# Mutating a minibinder against a DUF3368 domain

The target is a DUF3368 domain-containing protein from unclassified Bacteroidota.

Target sequence: MPVCLPDTSCLIHLDRIDRLDLLRALYDDVRIPPAVRHEYGDAPKGIEVASAPEEMLVRLLRRTVDAGEAEVIARATELDNSHAILDDAAARREASELELTVLGTVGLILRAKQAGHISAVRPLLDALQGSGFWMSDALYQHALRRAGEE

Starting binder, the first template: FSKEEEEEELEELIESLLEYMGVDPSHPKYQEIAEELRKKLKGYLFYNSDVEEGIEIIKKILSQ

Predicted structure:
């Protein structure tokens, strides 16, 4: 079972739709680095604050991504099996260049349906849009198609 | 996501974007567009940026 490393964006938006529970439904081990805790606040129930990852890699990543993203990516490089939850395009590209496994918040929701933790993605996607999570119409329609809910 | 799962999701995205843009499988540029999407969108897993890039690729090829 991989370690889940959610970024601040994922925590904020899942919190806004009252579905932070999806992280622990999908993962036995959910950790946030100090920078994500600083940006988001106290760790939610079932989510641990991990120690800071290696400083040099974090400093290099901070050239292109923010502090929370840099620490998520750096921690992911230190683990044998992890899923980094990142929504920002620059952070995703950095993580992919390092051959890390990356999901976005929409991908997490689709995984939750595939795993049987929710019956439908559409209500959660609608709630995300209402909470201020930007989602293009094309992504919304693709997610519904992939979930079998179009 | 296994490598096989990522490849399946990429093919699903390609079909979804072509349908979204109104490009049916009989369109003379369908295969050209699909191949360019495969080349450019490797590793896609439900991101706005990849979806928007795919749409721009479709628009560009259709405008040629």
């Amino acid at each position: 079972m991989p370690v889940c490393l959610p970024d601040t964006s994922c925590l904020i938006h899942l919190d806004r739709i009252d579905r932070l529970d999806l992280l622990r439904a999908l993962y036995d081990d959910v950790r946030i680095p100090p920078a994500v805790r600083h940006e988001y606040g106290d760790a939610p129930k079932g989510i641990e604050v991990a120690s800071a990852p290696e400083e040099m890699l974090v400093r290099l990543l901070r050239r292109t991504v923010d502090a929370g993203e840099a620490e998520v990516i750096a921690r992911a490089t230190e683990l044998d099996n992890s899923h980094a939850i990142l929504d920002d395009a620059a952070a995703r590209r950095e993580a992919s260049e390092l051959e890390l496994t990356v999901l976005g918040t929409v991908g997490l929701i689709l995984r939750a349906k595939q795993a049987g933790h929710i019956s439908a993605v559409r209500p959660l996607l609608d709630a995300l849009q209402g909470s201020g999570f930007w989602m293009s119409d094309a992504l919304y329609q693709h997610a519904l198609r992939r979930a079998g809910e179009e | 996501f296994s490598k096989e799962e990522e490849e399946e999701e990429l093919e699903e995205l390609i079909e979804s974007l072509l349908e979204y843009m109104g490009v049916d499988p009989s369109h003379p540029k369908y295969q050209e567009i699909a191949e360019e999407l495969r080349k450019k969108l490797k590793g896609y897993l439900f991101y706005n940026s990849d979806v928007e890039e795919g749409i721009e690729i479709i628009k560009k090829i259709l405008s040629q």

All structures and binding effects here are computed predictions, not measurements.

## 1. Tyr44 to Asp, Asp50 to Glu

Mutating Tyr44 to Asp and Asp50 to Glu leaves a weaker predicted binder. Loop residue 44 trades packing against target His142 for a salt bridge with target Arg92. In helix 3, the longer Glu50 loses the Arg92 bridge that Asp made, so the charge pairing merely moves while aromatic packing disappears.

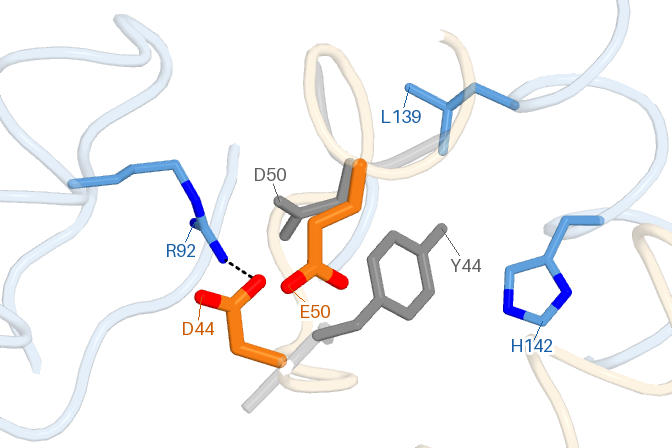
Tyr44 to Asp and Asp50 to Glu near target Arg92 and His142, with old side chains gray, new ones orange and target residues blue. Only one of the repeated predictions is pictured each time, with dashes for its possible hydrogen bonds; the text follows the consensus of the predictions, so the two can differ.

## 2. Tyr47 to Gln, Asn48 to Leu

Together, Tyr47 to Gln and Asn48 to Leu are a major setback for predicted binding, with no reliable placement of the binder. The template's loop residue Tyr47 hydrogen-bonds to the target backbone at Leu86, Leu103 and Gly104, while Asn48 in helix 3 does so at Trp134 and Ser136. Gln lacks the ring's reach and Leu has no polar side chain, so either could be responsible.

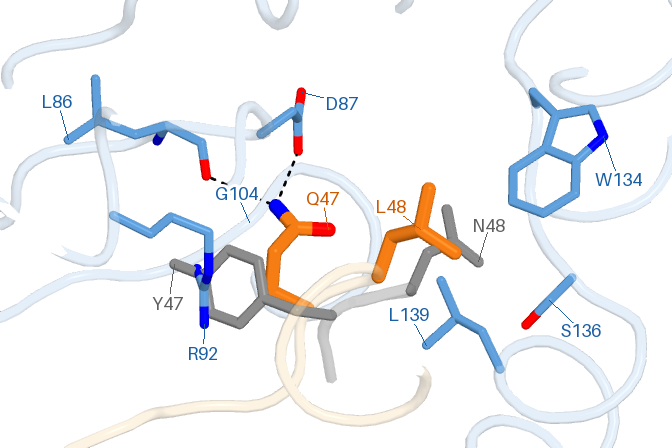
Tyr47 to Gln and Asn48 to Leu near target Leu86, Gly104, Trp134 and Ser136.

## 3. Tyr20 to Asp, Ser49 to Tyr

Modeling suggests that Tyr20 to Asp with Ser49 to Tyr greatly loosens binding. Residue 20, in helix 1, exchanges contacts with target Asp137 and Ala138 for a salt bridge to Arg145. In helix 3, bulky Tyr49 rests against target Asp87, where Ser made little contact. The binder shifts, and its Ser16 loses a hydrogen bond to target His142.

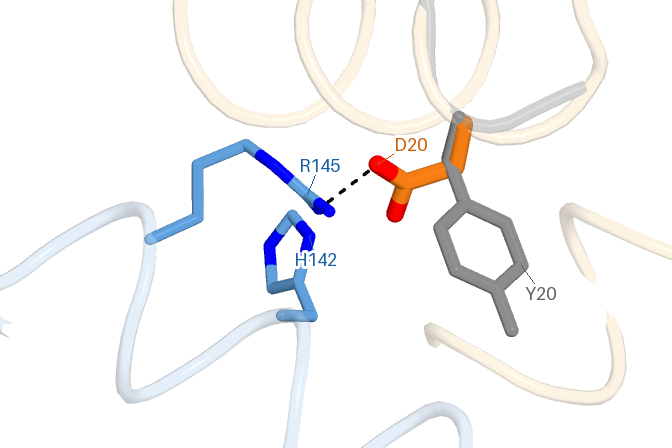
Tyr20 to Asp near target His142 and Arg145, with the old binder superimposed on the new pose.

## 4. Ser16 to Asp

With Ser16 to Asp, predicted binding deteriorates versus the template. This helix 1 residue keeps its hydrogen bond to target His142 and adds a salt bridge to Arg145. However, binder Glu19 loses its own Arg145 bridge and Tyr20 leaves target Asp137, which may outweigh the gain.

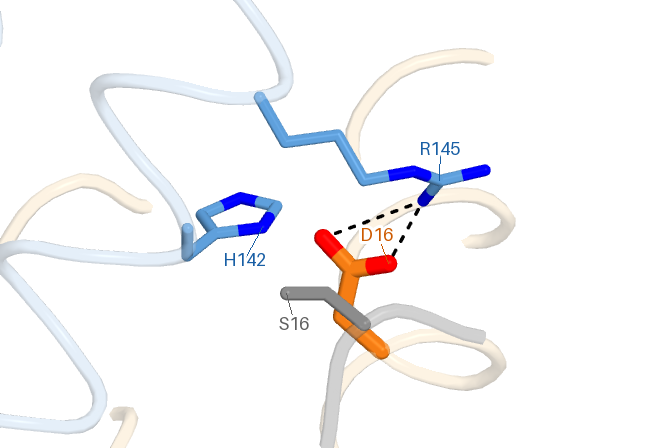
Ser16 to Asp beside target His142 and Arg145.

## 5. Glu12 to Tyr

Between the template and the Glu12 to Tyr variant, the better predicted binder is the variant. Both side chains lie against target Arg146 from helix 1, and the ring may offer it a broader surface. Binder Tyr20 also gains contact with target Gln141, although Glu15 loses its bridge to Arg145. This variant becomes the template.

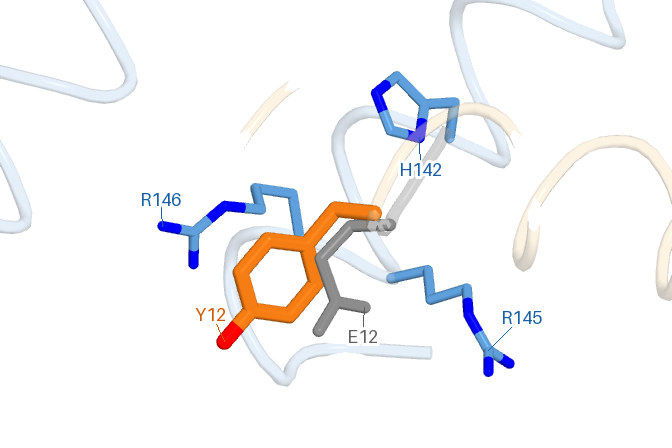
Glu12 to Tyr near target His142, Arg145 and Arg146.

## 6. Leu45 to Pro

Leu45 to Pro leaves a far weaker predicted binder, with no dependable docking arrangement. Leu45 only grazes the target around Val102 and Leu103, so lost contacts explain little. In this sequence, proline may constrain the loop that presents binder Phe46 and Tyr47.

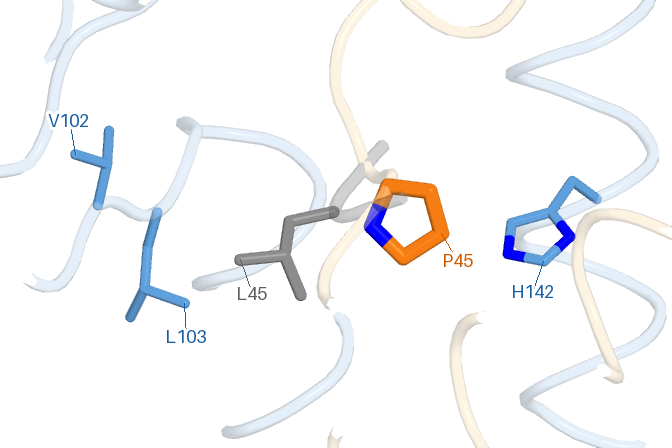
Leu45 to Pro near target Val102 and Leu103.

## 7. Phe1 to Met, Ser16 to Asp

Introduced together, Phe1 to Met and Ser16 to Asp are a setback for predicted binding. At the binder's N-terminus, Phe lies against target Leu103 and Arg111, whereas Met only brushes Arg111. Asp16 again bridges to target Arg145, and binder Tyr20 again loses target Asp137.

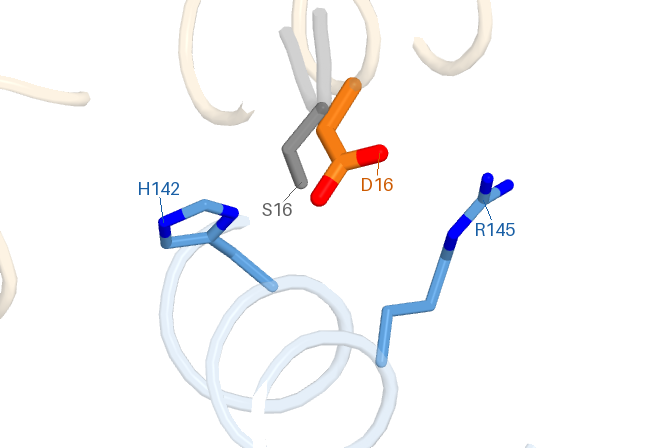
Ser16 to Asp with target His142 and Arg145.

## 8. Glu19 to Lys, Leu45 to Pro, Asn48 to Gln

The modeled complex suggests that Glu19 to Lys, Leu45 to Pro and Asn48 to Gln together loosen binding sharply. Lys19 in helix 1 replaces a salt bridge to target Arg145 with like-charge proximity. Pro45 meets target Val102 and Leu103, while the longer Gln48 loses the hydrogen bond to the target's Trp134 backbone. Binder Phe46 and Tyr47 also shed contacts, and no single mutation can be blamed.

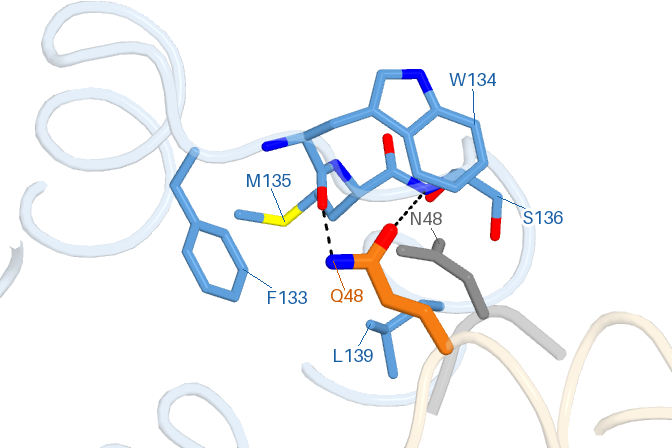
Asn48 to Gln near target Trp134, Ser136 and Leu139.

## 9. Leu13 to Val, Glu19 to Asn, Val51 to Phe

With Leu13 to Val, Glu19 to Asn and Val51 to Phe, predicted binding deteriorates greatly. In helix 1, Val13 still meets target His142, but neutral Asn19 cannot salt-bridge to Arg145. In helix 3, Phe51 reaches beyond target Ala138 and Leu139 to His142. Its bulk may displace binder Phe46, which loses target Val106 and Ala143.

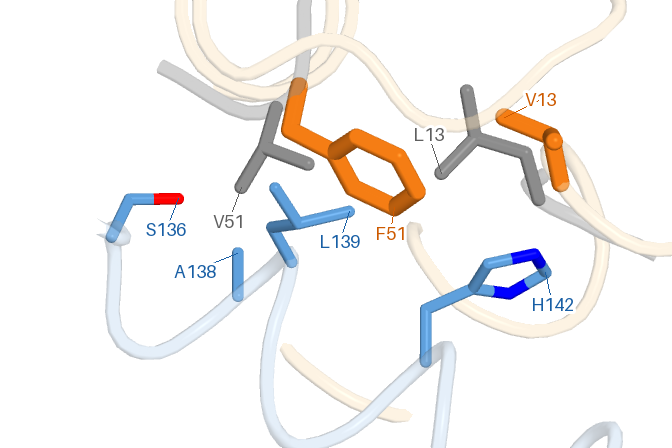
Val51 to Phe and Leu13 to Val near target Ala138, Leu139 and His142.

## 10. Tyr12 to Asp, Phe46 to Ser, Val51 to Trp

Between the template and the variant with Tyr12 to Asp, Phe46 to Ser and Val51 to Trp, the template is by far the better predicted binder. The variant cannot be placed reliably. Ser probably cannot fill the loop residue Phe46's largely hydrophobic site among target Val106, Gly107, Leu110 and Ala143. Crowding by Trp51, or losing the Tyr12 ring against target Arg146, may also contribute.

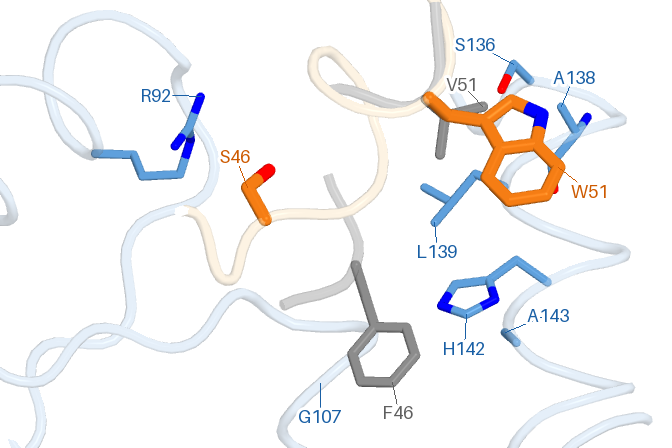
Phe46 to Ser and Val51 to Trp near target Gly107, Leu139 and Ala143, with the variant superimposed on the template's pose.

## 11. Tyr20 to Phe, Val51 to Leu

Tyr20 to Phe with Val51 to Leu leaves a much weaker predicted binder. Phe20 keeps the ring's packing but lacks the hydroxyl that bonds to target Asp137. Leu51 meets the same target residues as Val, Ala138 and Leu139. These modest contact changes do not explain so large a drop.

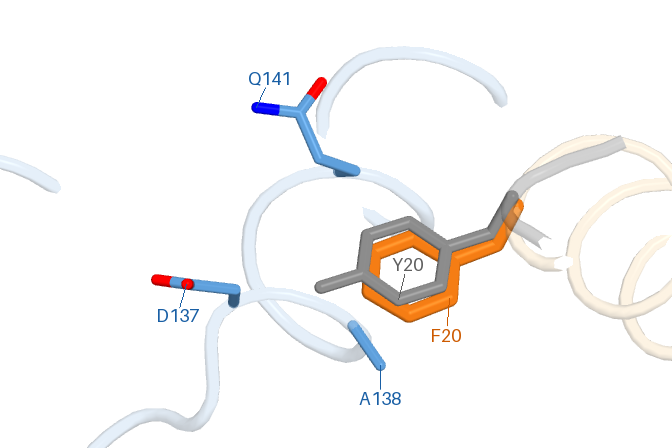
Tyr20 to Phe beside target Asp137, Ala138 and Gln141.

## 12. Tyr12 to Glu, Ser16 to Asp, Leu45 to Pro

In combination, Tyr12 to Glu, Ser16 to Asp and Leu45 to Pro improve predicted binding, and the variant becomes the template. The restored Glu12 bridges to target Arg145 and Arg146, and Asp16 engages His142 and Arg145. Pro45 just grazes target Arg92, which gains a hydrogen bond from the binder's Lys42 backbone. Binder Glu5 also pairs with target Arg111.

Asp16 and Pro45 each fared worse alone, and binder Tyr20 again loses its bond to target Asp137. The gain therefore seems to depend on the combination, perhaps through a subtly reseated loop and helix.

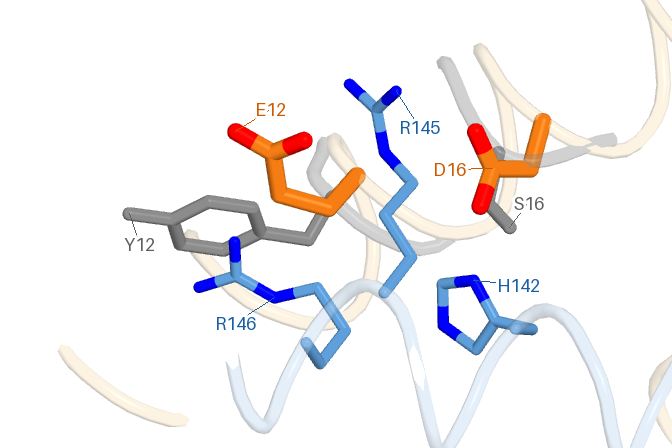
Ser16 to Asp and Tyr12 to Glu near target His142, Arg145 and Arg146.

## 13. Phe1 to Met, Glu6 to Ile

Modeling suggests that Phe1 to Met with Glu6 to Ile tightens binding, making this variant the template. Flexible, nonpolar Met1 covers the same target patch as Phe does here: His83, Thr101, Leu103 and Arg111. Residue 6, in helix 1, has no persistent target contact before or after. The contacts leave the gain unexplained.

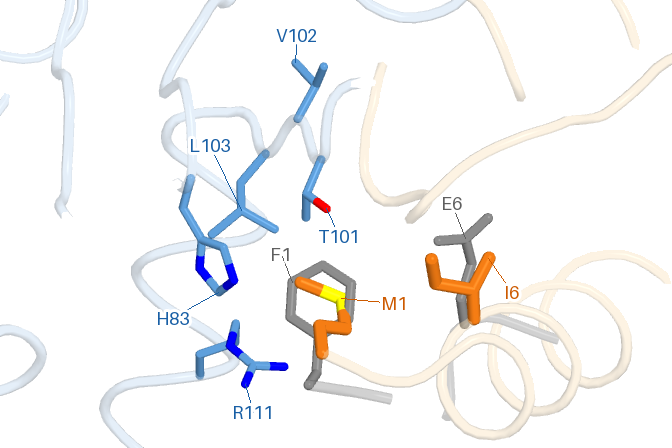
Phe1 to Met and Glu6 to Ile, with target His83, Thr101, Leu103 and Arg111.

## 14. Glu8 to Ile, Asp16 to Glu

With Glu8 to Ile and Asp16 to Glu, predicted binding falls steeply, and no credible complex emerges. Glu8 in helix 1 only skims target Arg146, though its charge may still help. Glu16 keeps Asp's charge but may be too long to fit against target His142 and Arg145.

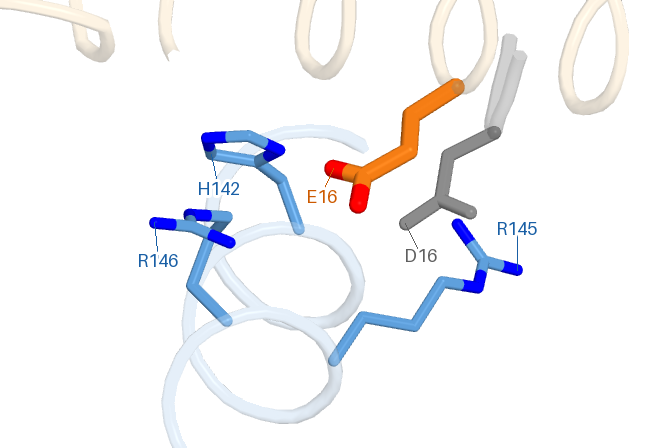
Asp16 to Glu near target His142, Arg145 and Arg146.

## 15. Tyr47 to Ser

Between the template and the Tyr47 to Ser variant, the template is predicted to bind far better. Ser hydrogen-bonds to target Arg92, but loses Tyr's bonds to the target backbone at Leu86, Leu103 and Gly104, along with most of its packing. This isolated mutation suggests that the hydroxyl needs the ring to carry it into place.

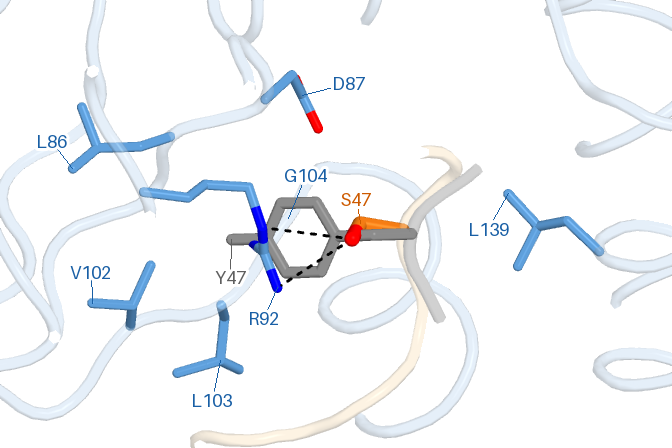
Tyr47 to Ser near target Leu86, Arg92, Leu103 and Gly104.

## 16. Pro45 to Gln, Tyr47 to Ala, Asp50 to Glu

Pro45 to Gln, Tyr47 to Ala and Asp50 to Glu leave a far weaker predicted binder. Gln45 gains packing with target Leu103 and a backbone hydrogen bond to Gly104, and Glu50 preserves the bridge to target Arg92. Ala47 touches only Arg92, so losing the tyrosine is the likeliest cause.

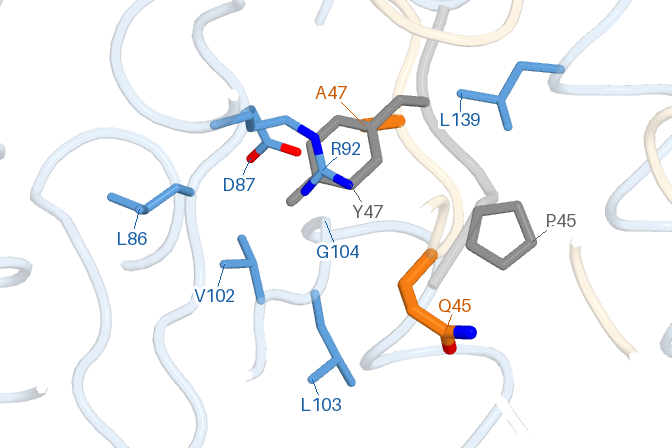
Tyr47 to Ala and Pro45 to Gln near target Arg92, Leu103 and Gly104.

## What the target wants

The best design is variant 13, predicted to bind far better than the start, with a confidently modeled interface. Its net mutations are Phe1 to Met, Glu6 to Ile, Ser16 to Asp and Leu45 to Pro.

Final sequence: MSKEEIEEELEELIEDLLEYMGVDPSHPKYQEIAEELRKKLKGYPFYNSDVEEGIEIIKKILSQ

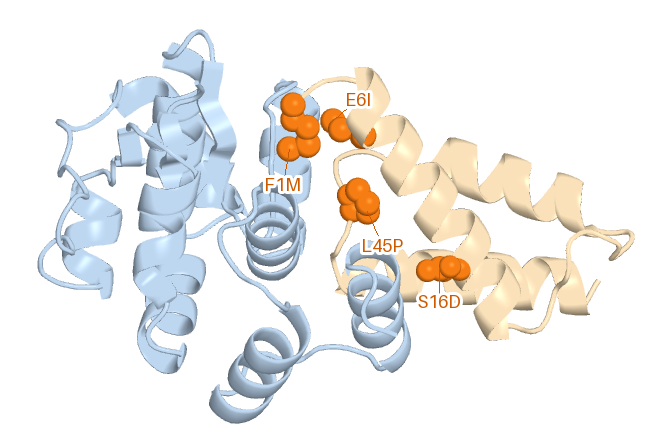
The final complex, with the target pale blue, the binder pale orange and side chains that differ from the start as orange spheres.

The predictions favor an aromatic core in the binder's loop. Tyr47, the best-supported anchor, reaches the target backbone at Leu86, Leu103 and Gly104, while Phe46 fills the neighboring hydrophobic site. In helix 3, they favor short side chains: Asn48 for the target's Trp134–Ser136 backbone, Asp50 for Arg92, and Val51 for Ala138 and Leu139. Evidence for positions 46, 48, 50 and 51 comes only from combined mutations.

Along helix 1, the favored design sets acidic Glu5, Glu9, Glu12 and Asp16 against target Arg111, Arg145 and Arg146, with Leu13 on His142 and Tyr20 on Ala138. Asp16 and Pro45 are favored only together, alongside Glu12.

The predictions argue against shrinking the binder's aromatic anchors, enlarging residues 16, 48 or 51 beyond their final side chains, and placing positive charge near target Arg145. An added salt bridge alone does not ensure better predicted binding.